Side-chain replacements in a minibinder against ribonuclease Z

The site on ribonuclease Z from unclassified Flavobacteriales posed a mixed chemical problem. Its strands, loops and helical residues placed oily side chains, which favor burial, beside charged groups, which are costly to take out of water without a partner.

The target sequence was: MSFKLTILGCSSAVPDLDKHPSSQLLNSNENLFLIDCGEGTQLRLRERNINFQRISHVFISHLHGDHFYGLIGLINSMHLLGRKKELHIFSHFELKSIINSQLQVSSTILNYPLFFHEIPKDSEEVIFENDEIIIENILLDHRIHCSGFIFREKKYLRKLEKENIIKYNIPDFYLNKIRSGDDYKSPTGEIIENKQITKKARQANSYAYCSDTRFKKSISKKIGGIDLLYHESTFHEKHKKLAIKTGHSTAFQAASIAKEAQVKCLLLGHFSKRYKDINLLKNEAQKVFKNVILAESGMQLNFKEIIQNN

The 67-residue minibinder started as: MSDLEIQHLNGEAIFKKGENGKRRYYYYIFDAILRDKDGKIVEIKRVRFEAPRFRLADADAFIRRQL

A model of the two together, with the target as the first chain:
Amino acid sequence: MSFKLTILGCSSAVPDLDKHPSSQLLNSNENLFLIDCGEGTQLRLRERNINFQRISHVFISHLHGDHFYGLIGLINSMHLLGRKKELHIFSHFELKSIINSQLQVSSTILNYPLFFHEIPKDSEEVIFENDEIIIENILLDHRIHCSGFIFREKKYLRKLEKENIIKYNIPDFYLNKIRSGDDYKSPTGEIIENKQITKKARQANSYAYCSDTRFKKSISKKIGGIDLLYHESTFHEKHKKLAIKTGHSTAFQAASIAKEAQVKCLLLGHFSKRYKDINLLKNEAQKVFKNVILAESGMQLNFKEIIQNN
Amino acid sequence: MSDLEIQHLNGEAIFKKGENGKRRYYYYIFDAILRDKDGKIVEIKRVRFEAPRFRLADADAFIRRQL
Repeated sequence: MSFKLTILGCSSAVPDLDKHPSSQLLNSNENLFLIDCGEGTQLRLRERNINFQRISHVFISHLHGDHFYGLIGLINSMHLLGRKKELHIFSHFELKSIINSQLQVSSTILNYPLFFHEIPKDSEEVIFENDEIIIENILLDHRIHCSGFIFREKKYLRKLEKENIIKYNIPDFYLNKIRSGDDYKSPTGEIIENKQITKKARQANSYAYCSDTRFKKSISKKIGGIDLLYHESTFHEKHKKLAIKTGHSTAFQAASIAKEAQVKCLLLGHFSKRYKDINLLKNEAQKVFKNVILAESGMQLNFKEIIQNN
Repeated sequence: MSDLEIQHLNGEAIFKKGENGKRRYYYYIFDAILRDKDGKIVEIKRVRFEAPRFRLADADAFIRRQL
């Protein structure tokens, strides 16, 4: 089982033949999380042979069109192709009324449950949690309310070594403590070290998605030590004033966040079309933080390889 | 009653932390359309389903217990 990111689109603003609006797919142990859903997202999923019926949760960073205009089409395609399993959408609250209006005017009654979850506008909270993963929102600084997201896999429980559990006659009621890392303490006071009766599970991974934002230092405190940071780098530092005016960041600023947070890898995206050679942005970032990747549509990142190659 | 088909409409999920941040629960507010064997709507029922996560089978069982 693995933790993988697929970039479906990483262009700013207007779609073009080879420039797809924001969308990413995070695969955590075969759970599929969609992050933004710009126009054409379902086509990008089909190009990658991804069964989009398997997407369970969608996270929309903000309500600029390049981040959600593909969502109604995806919802409707899921319906027409016979989806029965529920879909969860995390967004600012106005998205619910938009989607419901679109379904109402087309007289569409979905054959699957669709649930809207409101992302907090003024606080950073756990917005989703199950047994395997915790997801939190990040407050960003953009022209409208904008959220980033942190995906943190929970620490995997240690695997019991069955022969040693039997050997030491460890009672069943104690096994959950042992899976969590505790030593076994017998009724007679004997202590069996946890490593003698368990082995390590695979490493838990973490991902932070920070799209449209001005430079915001507090992001670095939120994302300390994360495996991969996606941060917009719409502009080069020579256009810093334009970045501020439009609610965006420079590549230098994105790299400064990555450095202060001590992230393992920085993924840059959301590039302005003004730059013919986007390596200009990578080179700027690398003066501050070395481990930098430029996002491109169709890119797949396996977190196991990111950690090993760091 | 037991032969009615249940169809879930769009709804809202409300996430809430329990005391000391240890317990999490959702409740799901949605309408359920109940249909007979001919597909005719028999009832539209407003449902508040409290669960740590949504499972279709659990929601259907909860609704059927109220019929």

All structures here were computed, and every verdict came from a predicted interface rather than a measured affinity. Each mutant was made from the template, meaning the best design so far, and all replacements were in the binder.

N10P changed a loop asparagine whose contacts were unknown, since the starting design could not be placed reliably on the target. The mutant's predicted interaction gained greatly in strength, and it became the template. P10 rested against target L114. Proline restricts the backbone, so it may have steadied the loop while offering a nonpolar surface to the leucine.

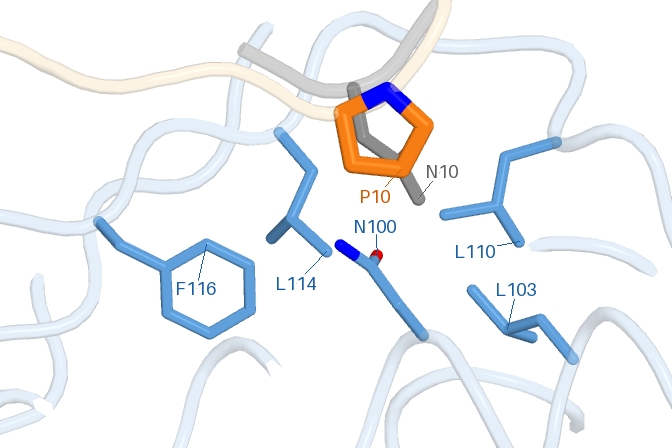
N10P is shown near target L103, L114 and F116, with the old side chain gray, the new one orange and target residues blue. Each close-up shows one of several predicted models, with close polar atoms joined by dashes; the discussion ignores those that don't recur across predictions.

K17R, N20D and R24P came together. Binder K17 in strand 2 and N20 in a loop had no lasting target contact, while R24 in strand 3 formed a salt bridge with target E129. Predicted binding improved, and all three were carried forward. R17 now made the salt bridge, P24 lay against E129, and D20 stayed free. The charge pair may have been better placed from position 17, although no replacement was tested alone.

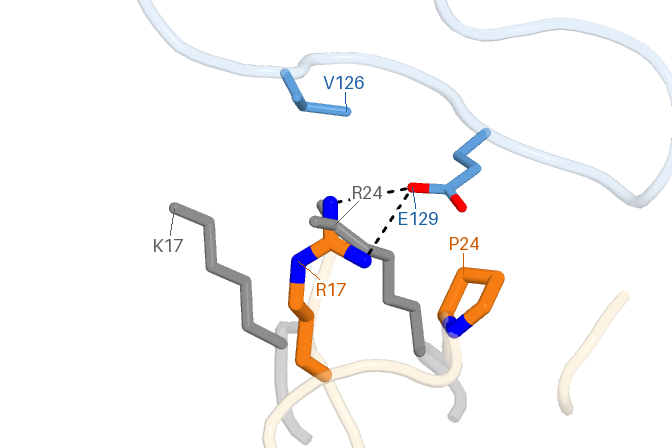
R24P and K17R are shown with target V126 and E129.

R17M and Y26N replaced that arginine and a strand 3 tyrosine, which lay against target H117 and F128 and hydrogen-bonded to the backbone of E129. Set against the template, the mutant was inferior in modelled binding. M17 only grazed E129 and N26 only grazed H117, although binder F15 gained contact with target I127. Losing the charge, the ring or both probably outweighed that gain.

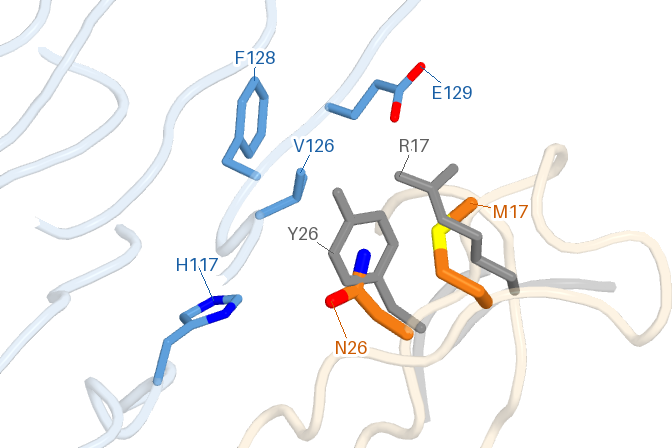
Y26N and R17M are shown with target H117, F128 and E129.

L9V, P10H and F15N altered the loop and strand 2. Binder L9 had brushed target I109 and L114, P10 had rested on L114, and F15 had covered V126 and E129. The interface was predicted to bind far worse. V9, H10 and N15 made only glancing contact with target I109, N100 and V126, respectively. Binder R17 also lost its salt bridge and Y26 left target F128, suggesting that the disturbance spread beyond the replaced residues.

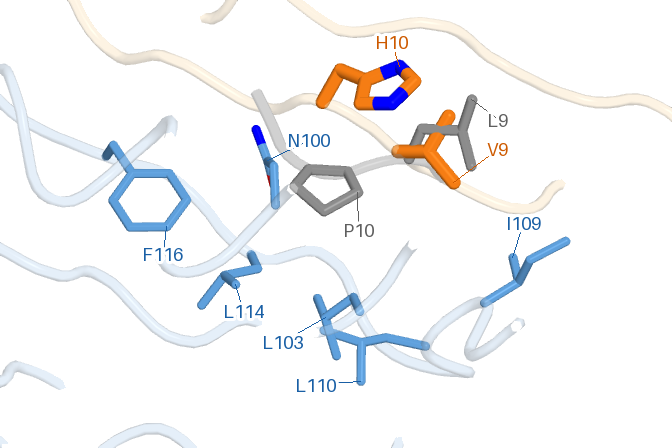
P10H and L9V are shown with target N100, I109 and L114.

P24D replaced the proline lying against target E129. The computed interaction lost a great deal of strength against the template. D24 put its carboxylate close to that of E129, making repulsion between like charges the likely cause. Both arginine and proline had been accommodated here, and neither is negative.

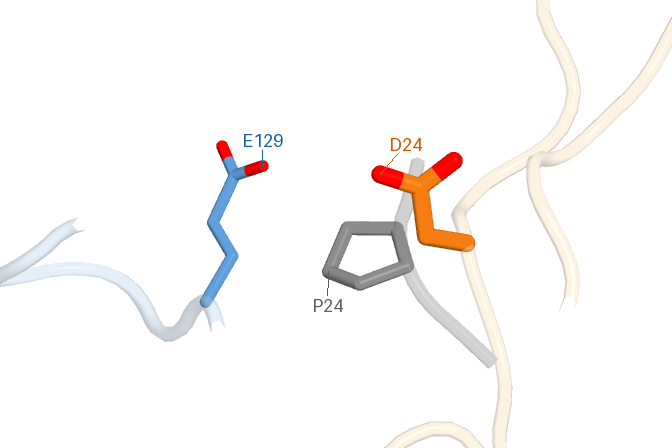
P24D is shown with target E129.

L9F and F15S changed the leucine near target I109 and L114 and the phenylalanine on target V126 and E129. Predicted binding was severely impaired. F9 settled against I109, and binder Q7 gained a hydrogen bond to that residue's backbone, but S15 held no contact and binder Y26 lost target F128. As with F15N, a small polar residue may have left the neighboring tyrosine unsupported, though L9F could have contributed.

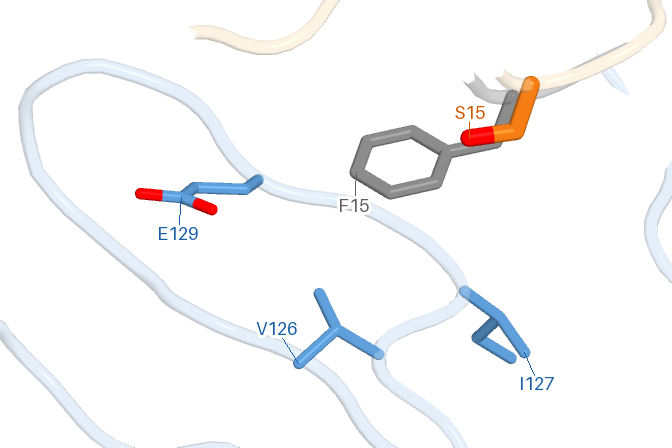
F15S is shown with target V126, I127 and E129.

F15V and Y28R exchanged the ring on target V126 and E129 and a strand 3 tyrosine on target F115. Compared with the template, expected binding was far inferior. No dependable bound arrangement emerged, so there were no new contacts to read. Valine's shorter reach or arginine's charge may have suited these surfaces poorly.

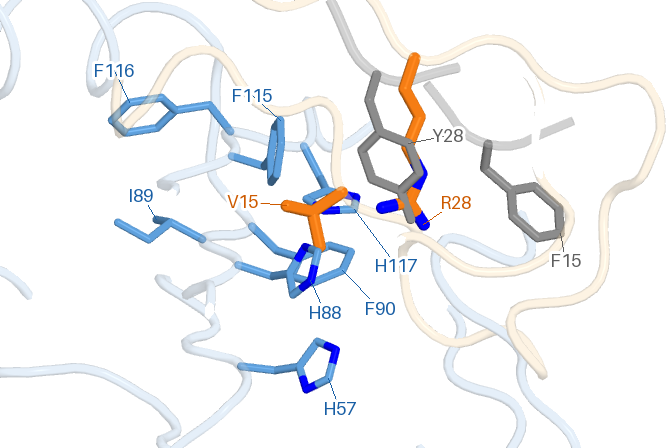
F15V and Y28R are overlaid on the template's pose near target H88, F115 and H117.

Y28A, F54I and L56P involved the same region of the target around F115. Binder Y28 had touched F115, the loop residue F54 had nestled against target E86, P113 and F115, and L56 in helix 1 had skimmed target K84 and P113. The mutant was modelled to bind far worse and could not be positioned with confidence. Loss of aromatic surface was one plausible cause, and proline disturbing the helix was another.

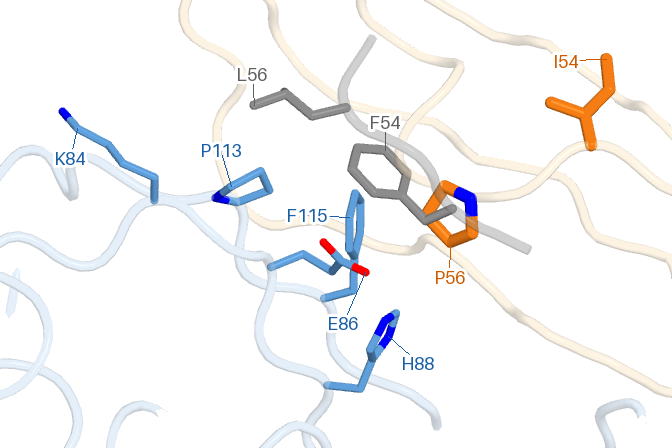
F54I and L56P are overlaid on the template's pose near target K84, E86, P113 and F115.

R46P changed a strand 4 arginine that had no persistent target contact. The predicted interaction kept about the same strength, and the template stayed as it was. P46 was also out of contact, consistent with a position that contributed little directly.

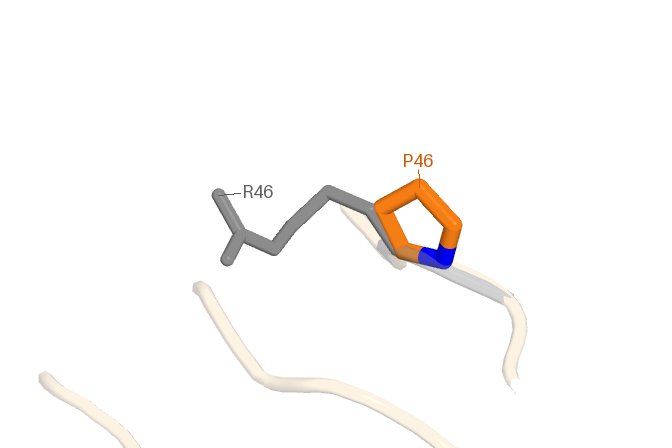
R46P is shown, with no target residue near enough to draw.

Y27V was then combined with R46P. Binder Y27 in strand 3, like R46, had no regular partner on the target. Predicted binding improved, and both replacements entered the template. Neither new residue engaged the target, so contacts did not explain the gain. Since R46P alone had made little difference, Y27V probably mattered, by itself or with the proline. Valine favors strand geometry and may have helped the binder's fold.

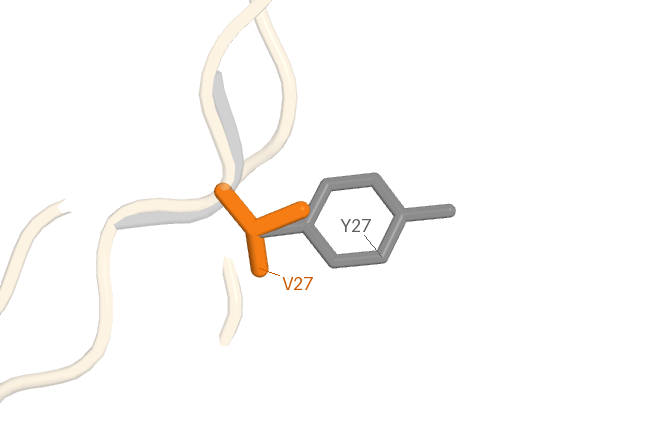
Y27V is shown, with no target residue within drawing range.

F54K replaced the ring lying against target E86, P113 and F115. Against the new template, computed binding was far inferior. K54 found no stable partner, even though target E86 offered an opposite charge. This suggested that the position depended on broad nonpolar packing, which a flexible, charged chain supplies poorly.

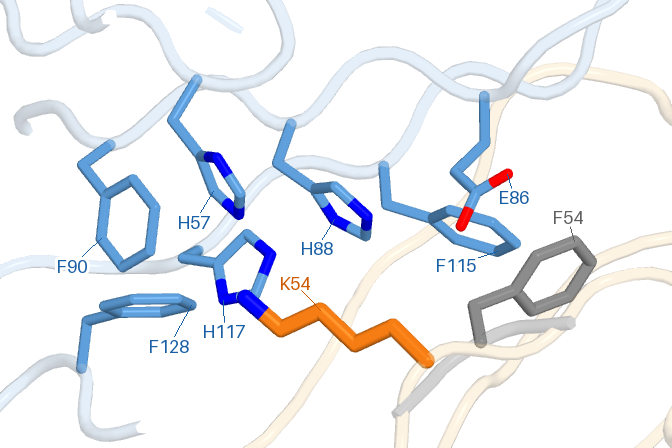
F54K is shown with target E86, H88 and F115.

G11F and A13Y changed strand 2 where it paired with a target strand. The backbone of binder G11 had hydrogen-bonded to those of target L114 and F116, while A13 bonded likewise to F116 and touched H117. The mutant was predicted to bind far worse, and its placement was uncertain. Strand pairing needs a close approach, which one or both bulky rings may have blocked.

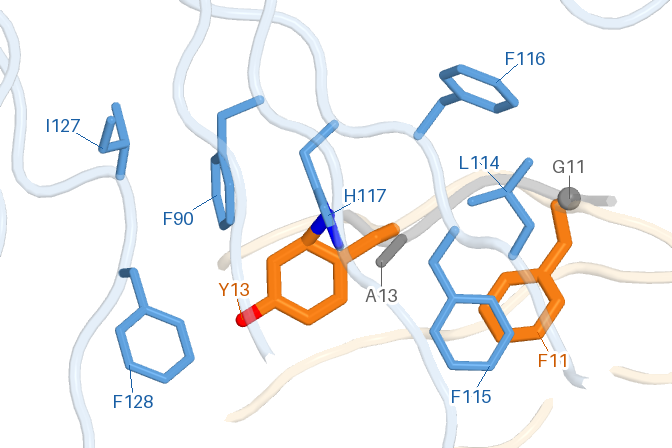
A13Y and G11F are shown with target L114, F116 and H117.

E12Y replaced the glutamate between those positions, which lay against target K96 and formed a salt bridge with it. The modelled interaction weakened greatly, leaving no trustworthy pose. Tyrosine lacks the negative charge that complements lysine, so the salt bridge had probably helped to locate the strand.

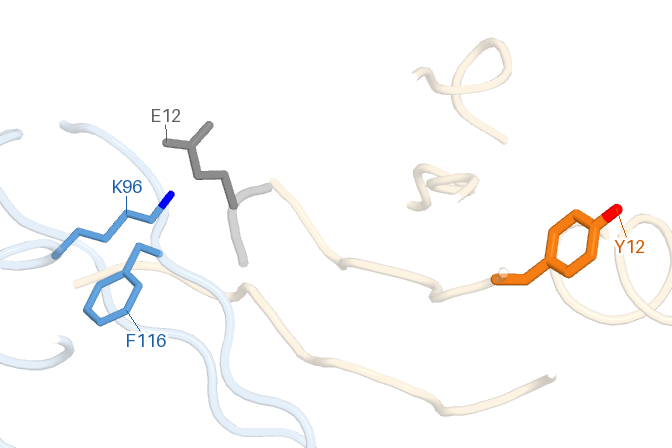
E12Y is overlaid on the template's pose beside target K96 and F116.

L9I, Y26A and F54Y spanned the interface. Binder L9 had lightly touched target I109 and L114, Y26 had engaged target H117, F128 and E129, and F54 had met target E86, P113 and F115. Predicted binding was greatly impaired. I9 and A26 made no sustained contact, whereas Y54 kept the phenylalanine's partners. Binder F15 and Y28 newly reached target F128 and H88, respectively. Losing Y26 seemed the likeliest cause, in line with the mutant containing Y26N, but neither mutant isolated it.

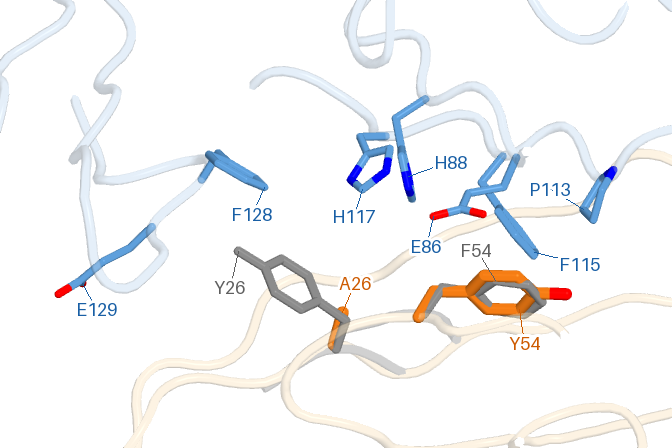
F54Y and Y26A are shown with target E86, F115, H117 and F128.

The best design overall carried N10P, K17R, N20D, R24P, Y27V and R46P. It ranked far above the start in predicted binding and had a confidently modelled interface.

Its sequence was: MSDLEIQHLPGEAIFKRGEDGKRPYYVYIFDAILRDKDGKIVEIKPVRFEAPRFRLADADAFIRRQL

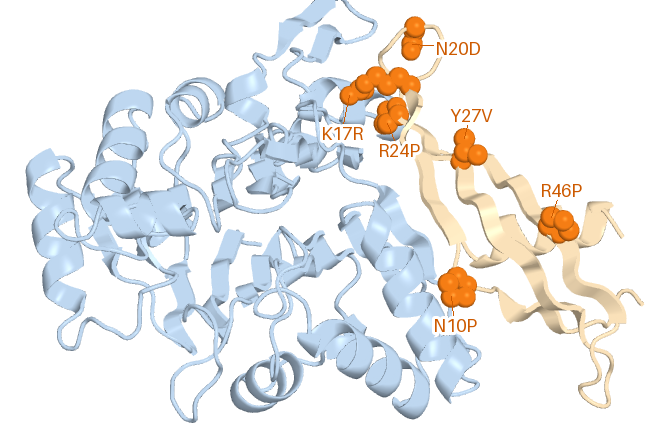
The whole final complex is shown with the target pale blue, the binder pale orange and side chains that differ from the start as orange spheres.

For this target, the predictions favored a binder strand paired with the backbone of target L114 and F116, with small residues at binder positions 11 and 13 and proline at 10. They favored opposite charges alongside, binder E12 for target K96 and binder R17 for target E129. Aromatic residues supplied much of the packing: binder F15 on target V126, Y26 on target H117 and F128, and Y28, F30 and F54 around target F115. Away from the interface, binder V27 together with P46 was preferred. The clearest things to avoid in the binder were a negative charge at 24, lysine at 54 and tyrosine in place of the acid at 12. Combined replacements also argued against bulk at 11 and 13 and against removing the rings at 15, 26 and 28.